Substitutions in an antibody Fv modelled against a Bacillus DUF2642 protein

The target was a DUF2642 domain-containing protein from Bacillus: MSNEQVNLFSIIDAYVYQSFSSIIGEMVVVQTTQGSLRGVLKTVMPDHLVVEISNRPFYIRTTEVVWVSPE

The starting Fv, numbered sequentially along each chain, was: VH: QVQLQESGPGLVKPSETLSLTCSISGVSDRGYILSWIRQSPGKGLEWIGYILQSGGTNYNPSLKSRLTISVDTSKNQFSLKITSVTAADTAVYYCASDSVFDDDYGTYWGQGTPVTVSS VL: EIVLTQSPATLSVSPGGRASLSCRASQSVDDFLSWYQQKPGQAPRLVIYGASKRATDISPRFSGSRSGTDFNLTISRMQSGDFAVYFCQQTLQNPDTFGQGTKLEIK

Here is the predicted structure of the unmutated complex.
Amino acid sequence: MSNEQVNLFSIIDAYVYQSFSSIIGEMVVVQTTQGSLRGVLKTVMPDHLVVEISNRPFYIRTTEVVWVSPE
Amino acid sequence: QVQLQESGPGLVKPSETLSLTCSISGVSDRGYILSWIRQSPGKGLEWIGYILQSGGTNYNPSLKSRLTISVDTSKNQFSLKITSVTAADTAVYYCASDSVFDDDYGTYWGQGTPVTVSS
Amino acid sequence: EIVLTQSPATLSVSPGGRASLSCRASQSVDDFLSWYQQKPGQAPRLVIYGASKRATDISPRFSGSRSGTDFNLTISRMQSGDFAVYFCQQTLQNPDTFGQGTKLEIK
């Protein structure tokens, strides 16, 4: 993904994106503004995460993520 | 371990409402995805829909106009209603829960309850 | 909706033998493919999720694999309890869909 495409919205989000990429494939807890989720972190994109919960993809906008913790 | 049990009338008249309840034990309010599935000889296994612990629902489009899934967290139950039933709704109905808070990463099904739609 | 086509419809295997069951998706489901075992009078039981991951308490004799939109369930050293109907399920796209089943019977 091009840094130029995310630069205006996402300087802080790009740093978060880089950190989350290191834990792809791990069981994580994701605290969102709407509640917490527990599942396997499958994909990290600048604008969203994909978390597998019980073999279903949940697409979570990065703007709704408060924190992510590997378990 | 999560245990689920379906309950409700086994016989429903055409054009009436099918109403089932699933009771959950073993993990109160900790099931994340609460699903209904049915099985018939003609259509095999058919996903009906699910409800999230937060109340958000996701329904099979073929049933959506007749379908309500709801949760009662105070009773640790969730329910299924299908309105305007026909013989095509005759099936064994299963409830299922996907647990995300146990060491066990899996899907747990009830034993199933047969429902017949007949005059 | 995504159609899952299982083959063969019936597979006869001798005890101790190896079974290979196929499920083909009509379009990509990524790894969001599960396998269920169902014995007469019982609810389906999850065997494989994520295309290749075994569910809790499932014997290593069961393995799942993916090649594109083609998925396989392999059961080695067949035991009496393995003779059942097997279904695949995709959970990527609403509605969830199931294959029509493969009956695995004693030869």
């Amino acid at each position: 993904m091009s840094n130029e495409q995310v630069n205006l919205f996402s300087i802080i989000d790009a740093y978060v994106y880089q950190s989350f990429s290191s834990i792809i494939g791990e069981m994580v807890v994701v605290q969102t503004t709407q509640g917490s989720l527990r599942g396997v972190l499958k994909t990290v994109m600048p604008d969203h995460l994909v978390v597998e919960i019980s073999n279903r993809p949940f697409y979570i906008r990065t703007t709704e993520v408060v924190w992510v913790s590997p378990e | 371990q999560v245990q689920l049990q379906e309950s409700g009338p086994g016989l429903v008249k055409p054009s009436e409402t099918l109403s089932l309840t699933c009771s959950i034990s073993g993990v109160s309010d900790r099931g994340y995805i609460l699903s209904w599935i049915r099985q018939s000889p003609g259509k095999g296994l058919e996903w009906i829909g699910y409800i999230l612990q937060s109340g958000g629902t996701n329904y099979n489009p073929s049933l959506k106009s007749r379908l309500t899934i709801s949760v009662d967290t105070s009773k640790n139950q969730f329910s299924l209603k299908i309105t305007s039933v026909t013989a095509a709704d005759t099936a064994v109905y299963y409830c299922a829960s996907d647990s995300v808070f146990d060491d066990d990463y899996g899907t747990y099904w009830g034993q199933g309850t047969p429902v017949t739609v007949s005059s | 909706e995504i159609v899952l086509t299982q083959s063969p419809a019936t597979l006869s295997v001798s005890p101790g033998g190896r079974a290979s069951l196929s499920c083909r998706a009509s379009q990509s489901v990524d790894d969001f493919l599960s396998w269920y075992q169902q014995k007469p009078g019982q609810a389906p039981r999850l065997v494989i999720y994520g295309a290749s991951k075994r569910a809790t308490d499932i014997s290593p004799r069961f393995s799942g694999s993916r090649s594109g939109t083609d998925f396989n369930l392999t059961i080695s050293r067949m035991q009496s309890g393995d003779f059942a109907v097997y279904f695949c399920q995709q959970t990527l796209q609403n509605p969830d869909t199931f294959g029509q089943g493969t009956k695995l019977e004693i030869k």

Binding was never measured; all structures and effects described here are computed predictions.

The first mutant changed heavy-chain Tyr105 to Ile and light-chain Thr91 to Asn, and predicted binding worsened sharply from the starting baseline. Tyr105 had hydrogen-bonded to the backbone of target Ser54, and Thr91 to both backbone and side chain of target Asn55. Isoleucine lacks tyrosine's hydroxyl, but the mutant could not be placed reliably on the target, so the cause remained uncertain.

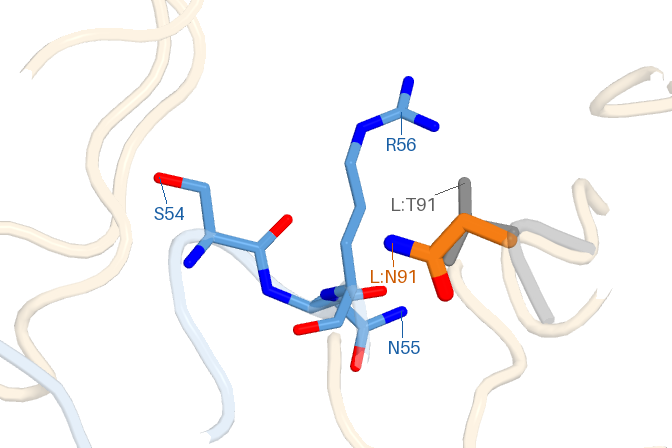
Light-chain Thr91 to Asn, overlaid on the baseline pose, with the old side chain gray, the new one orange and target Ser54, Asn55 and Arg56 blue. In every panel, a dashed line is a polar contact in that particular model; the description keeps to bonds found in a majority of the models.

With heavy-chain Leu52 to Trp and light-chain Gly50 to His, computed affinity declined from the baseline. Leu52 had rested against target Phe58, and the Gly50 backbone had hydrogen-bonded to target Asn55. The larger replacements may have crowded these sites, though no dependable pose emerged to show it.

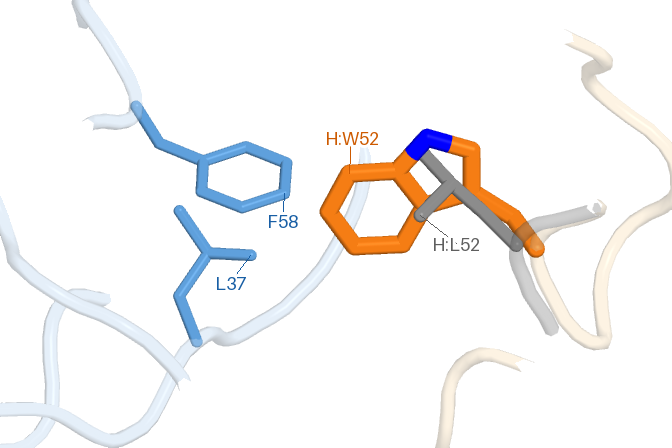
Heavy-chain Leu52 to Trp, overlaid on the baseline pose, near target Leu37 and Phe58.

Heavy-chain Gly56 to Ile and Val100 to Asp, with light-chain Phe32 to Tyr, were predicted to favor complex formation. Ile56 laid a hydrophobic side chain against target Gln34, Gly35 and Leu37, where glycine had made no lasting contact. Tyr32 kept the ring's packing on target Glu52 and Asn55 through Pro57 and added a hydrogen bond to Glu52, although the light chain lost its contacts with target Lys42. Asp100 gave up valine's hold on target Arg38 and only grazed target Ser54. All three substitutions entered the baseline, their separate contributions unresolved.

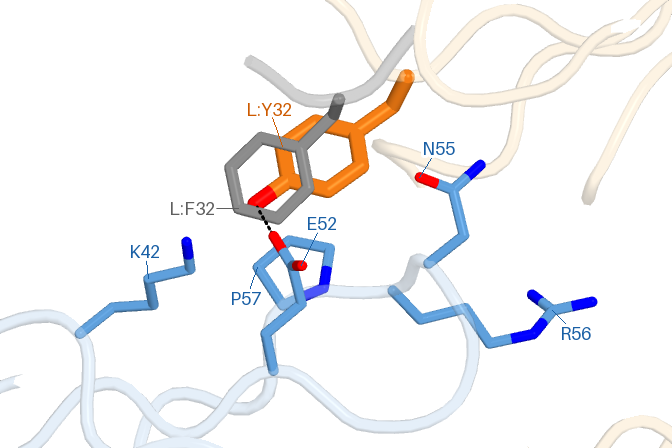
Light-chain Phe32 to Tyr among target Lys42, Glu52, Asn55, Arg56 and Pro57.

The modelled affinity conferred by heavy-chain Arg30 to Gln and Ile33 to Gly, with light-chain Thr91 to Asp, trailed the baseline's by a wide margin. Arg30 had touched target Arg38, Ile33 had packed against target Ile53, Ser54, Arg56 and Phe58, and Thr91 had bonded to the target's Asn55 backbone. The mutant's placement was uncertain, but removing a central hydrophobic side chain and burying a carboxylate were both plausible costs.

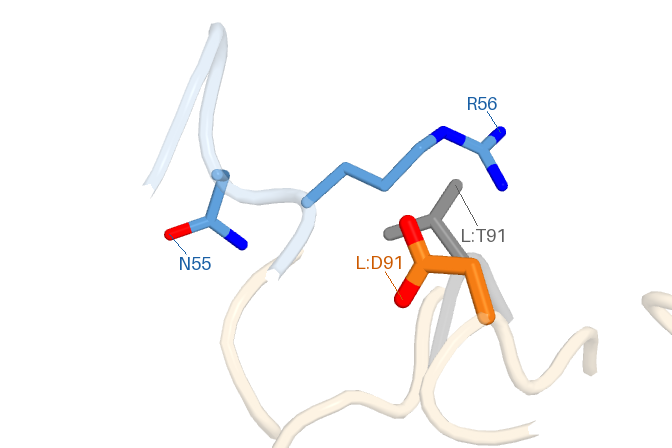
Light-chain Thr91 to Asp beside target Asn55 and Arg56.

For heavy-chain Tyr105 to Asn with light-chain Tyr32 to Leu, expected binding was lower. Asn105 no longer engaged target Ser54, while Leu32 retained target Asn55 and Pro57 but lost Glu52 and Arg56. The shorter side chains apparently could not match tyrosine's combination of a broad ring and a distant hydroxyl.

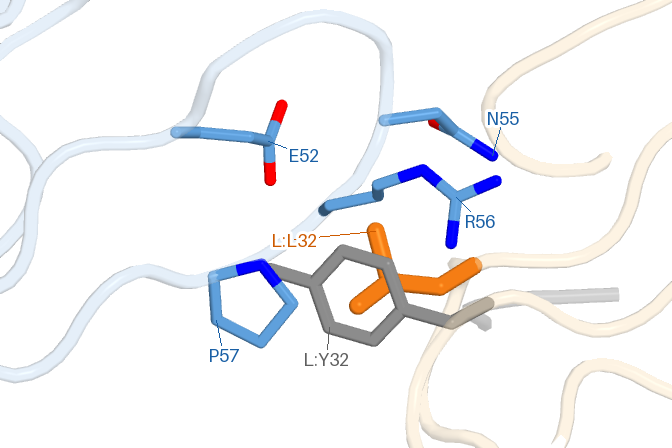
Light-chain Tyr32 to Leu with target Glu52, Asn55, Arg56 and Pro57.

Predicted binding with heavy-chain Ile33 to Arg and Leu52 to Phe worsened. Arg33 replaced isoleucine's packing with a positive charge close to target Arg56. Phe52 kept leucine's contact with target Leu37 and also reached Ile53 and Phe58, so repulsion and lost packing at position 33 offered the likelier explanation, though neither substitution was tested alone.

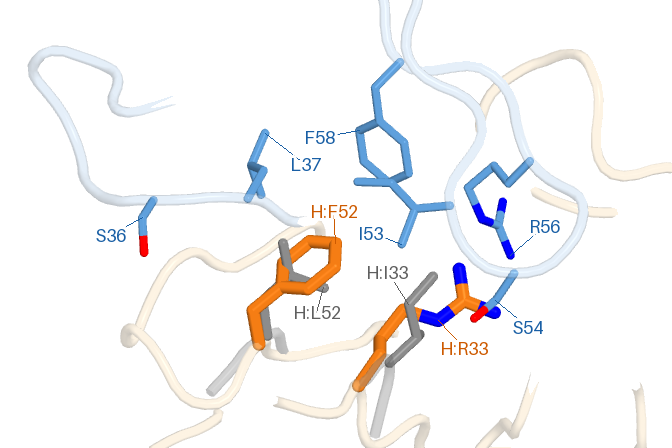
Heavy-chain Ile33 to Arg and Leu52 to Phe near target Leu37, Ile53, Arg56 and Phe58.

Heavy-chain Arg30 to Asp and Asp98 to Trp, with light-chain Gln89 to Trp, brought no clear departure from the baseline in computed affinity. Asp30 lost contact with target Arg38. Trp98 still lay against target Ser54 but traded a backbone hydrogen bond there for packing on Asn55, and Trp89, like the glutamine, only brushed target Arg56. Gains and losses may have cancelled, and the mutant was not kept.

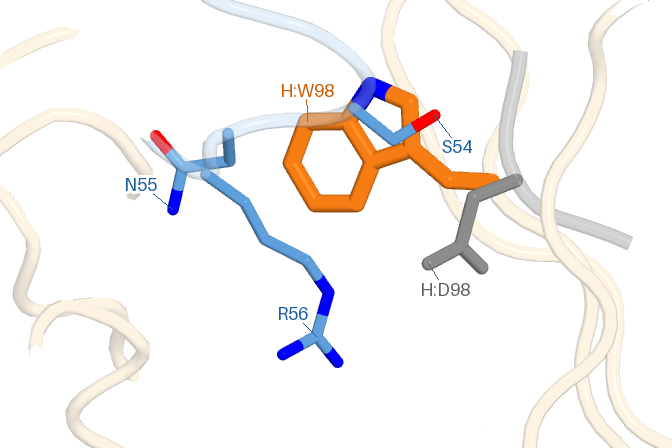
Heavy-chain Asp98 to Trp beside target Ser54, Asn55 and Arg56.

Heavy-chain Tyr50 to Trp with light-chain Thr91 to Trp seemed, in the prediction, to disfavor complex formation. Trp50 held on to target Phe58 but lost Arg56. Trp91 spread across target Asn55, Arg56 and Pro57 without threonine's hydrogen bond, and light-chain Tyr32 lost some of its packing. The added bulk probably disturbed the fit, despite a new salt bridge between heavy-chain Asp98 and target Arg56.

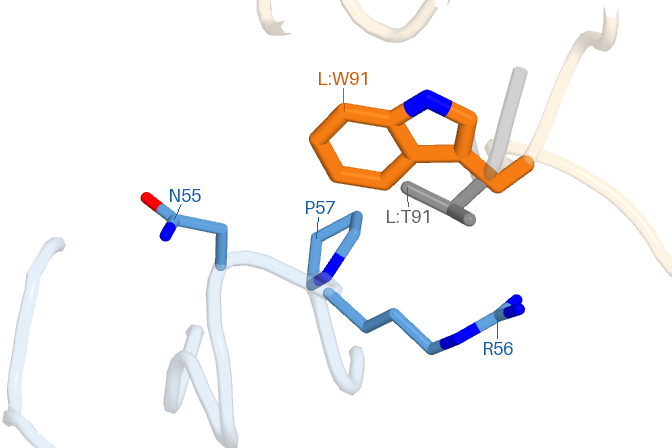
Light-chain Thr91 to Trp with target Asn55, Arg56 and Pro57.

The expected affinity conferred by heavy-chain Gly31 to Glu and light-chain Leu92 to Phe roughly equalled that of the baseline, which stayed in place. Glu31 made fuller contact with target Arg38 than glycine had, but formed no salt bridge. Phe92 met target Pro57 more loosely than leucine, and heavy-chain contacts with target Ser54 thinned, perhaps offsetting any gain.

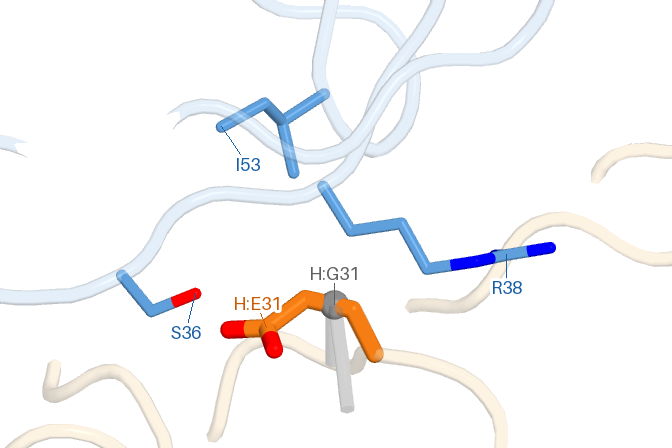
Heavy-chain Gly31 to Glu near target Ser36, Arg38 and Ile53.

For heavy-chain Ile33 to Trp with light-chain Tyr32 to Arg, modelled binding was much lower. Both original residues had packed against target Arg56 and its neighbors. No trustworthy pose was obtained, so crowding by tryptophan and repulsion between the arginines remained conjectures.

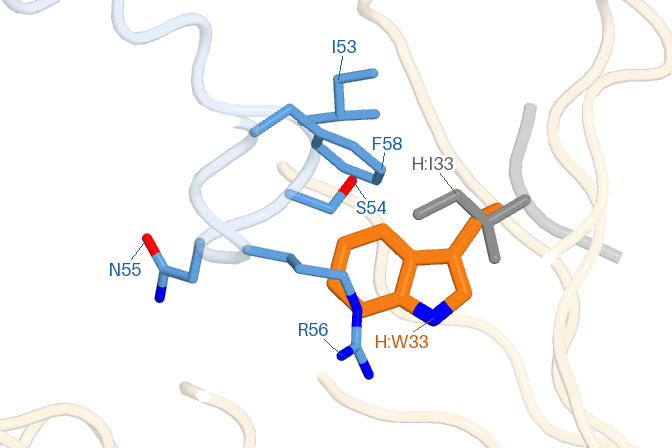
Heavy-chain Ile33 to Trp among target Ile53, Ser54, Arg56 and Phe58.

Predicted binding with light-chain Tyr32 to Phe and Leu92 to Phe held about level, and the baseline was unchanged. Phe32 preserved the ring's packing without the hydrogen bond to target Glu52, while Phe92 took over leucine's contact with target Pro57. This suggested that the ring at position 32 mattered more than its hydroxyl, unless Phe92 masked a loss.

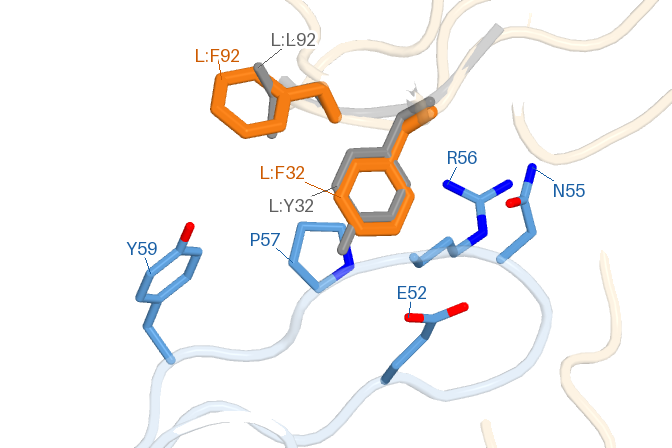
Light-chain Tyr32 to Phe and Leu92 to Phe with target Glu52, Asn55, Arg56, Pro57 and Tyr59.

Heavy-chain Ser99 to Lys and Asp100 to Asn produced no appreciable shift in computed affinity and were not retained. Both original residues had only skimmed target Ser54. Lys99 found no stable partner, and Asn100 lay loosely by target Arg38, Ile53 and Ser54, consistent with both positions being peripheral in this baseline.

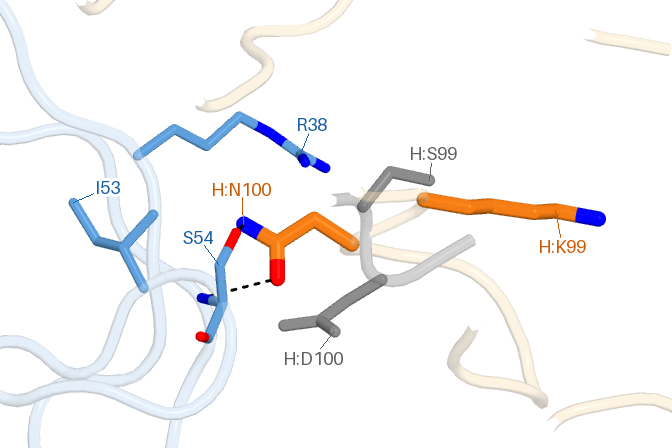
Heavy-chain Ser99 to Lys and Asp100 to Asn near target Arg38, Ile53 and Ser54.

Relative to the baseline, heavy-chain Tyr32 to Glu with light-chain Leu92 to Phe was predicted to favor complex formation. Glu32 packed against target Ile53, where the tyrosine had made no consistent contact, and Phe92 maintained the contact with target Pro57. Heavy-chain Asp100 settled against target Ser54 as heavy-chain Tyr105 lost its hydrogen bond there. Phe92 had appeared in two neutral mutants, which pointed toward Glu32 without isolating it. Both substitutions joined the baseline.

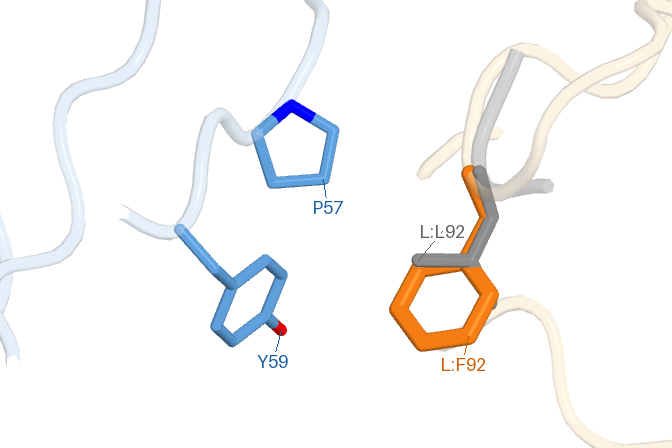
Light-chain Leu92 to Phe beside target Pro57 and Tyr59.

The modelled affinity conferred by reverting heavy-chain Glu32 to Tyr, heavy-chain Ile56 to Gly and light-chain Tyr32 to Phe trailed that of the new baseline. The reversions removed, respectively, packing on target Ile53, packing on target Gly35 and Leu37, and the hydrogen bond to target Glu52. Heavy-chain Asp100 also let go of target Ser54. Because the light-chain reversion had been tolerated earlier, the heavy-chain pair seemed the more probable cause.

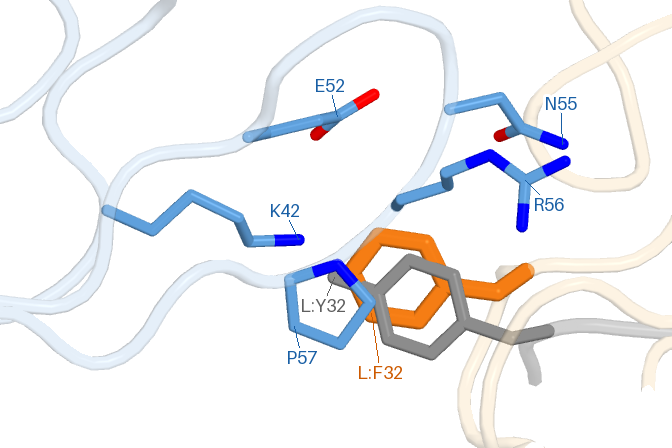
Light-chain Tyr32 to Phe among target Lys42, Glu52, Asn55, Arg56 and Pro57.

For heavy-chain Gly106 to His with light-chain Asp96 to Glu, expected binding was higher, and both were kept. Position 106 made no persistent target contact in either form, and Glu96 preserved aspartate's salt bridge with target Arg56, so the direct contacts did not explain the gain. Heavy-chain Glu32 and the heavy-chain Asp98 backbone gained hydrogen bonds to target Ser54, and heavy-chain Ile33 gained packing on target Arg56, suggesting a small resettling of the interface.

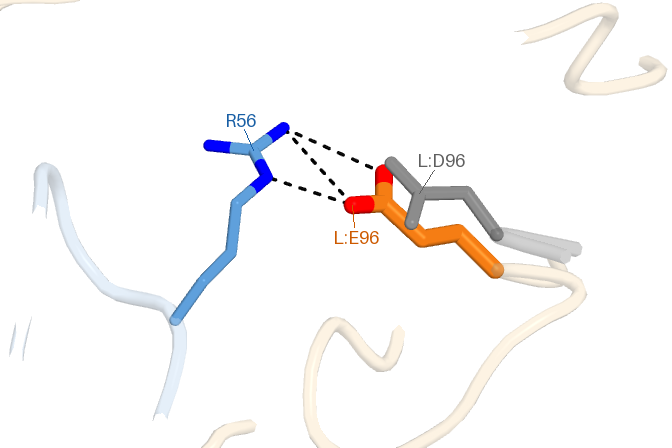
Light-chain Asp96 to Glu beside target Arg56.

This mutant was the best overall, with far better predicted binding than the start and an interface modelled with moderate confidence. It carried heavy-chain Glu32, Ile56, Asp100 and His106 and light-chain Tyr32, Phe92 and Glu96: VH: QVQLQESGPGLVKPSETLSLTCSISGVSDRGEILSWIRQSPGKGLEWIGYILQSGITNYNPSLKSRLTISVDTSKNQFSLKITSVTAADTAVYYCASDSDFDDDYHTYWGQGTPVTVSS VL: EIVLTQSPATLSVSPGGRASLSCRASQSVDDYLSWYQQKPGQAPRLVIYGASKRATDISPRFSGSRSGTDFNLTISRMQSGDFAVYFCQQTFQNPETFGQGTKLEIK

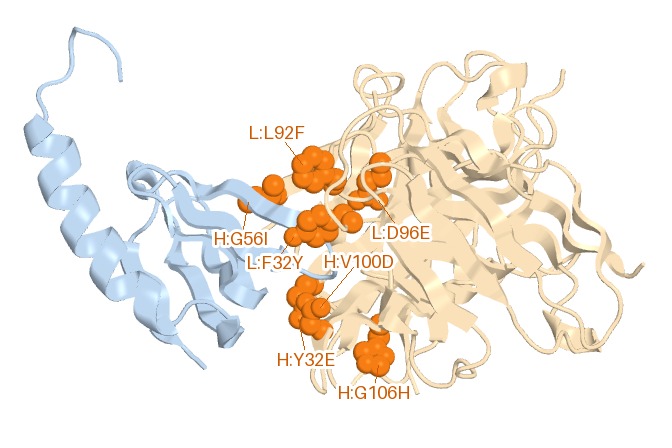
The final complex, with the target pale blue, the Fv pale orange and side chains that differ from the start as orange spheres.

The predictions favored a binder that enclosed the target's Ser54–Asn55 loop and its flanking strands. Polar groups suited the loop: heavy-chain Glu32, Asp98 and Asp100 at target Ser54, light-chain Ser34 and Thr91 at target Asn55, and heavy-chain Tyr105 against both. Acids suited the target's arginines, with light-chain Glu96 and heavy-chain Asp98 pairing with Arg56, and heavy-chain Glu32 with Arg38. Heavy-chain Ile33, Tyr50, Leu52 and Ile56 covered the hydrophobic patch of target Leu37, Ile53 and Phe58, while an aromatic ring at light-chain 32 spanned target Glu52 and Asn55 through Pro57.

The predictions disfavored every mutant that replaced heavy-chain Ile33 or Tyr105 or light-chain Thr91, enlarged heavy-chain Leu52, or removed the ring at light-chain 32, although each of these changes came with others. On that evidence, the features to avoid were positive charge near target Arg56, extra bulk at closely fitted positions, and loss of the aromatic side chains lining the target's loop.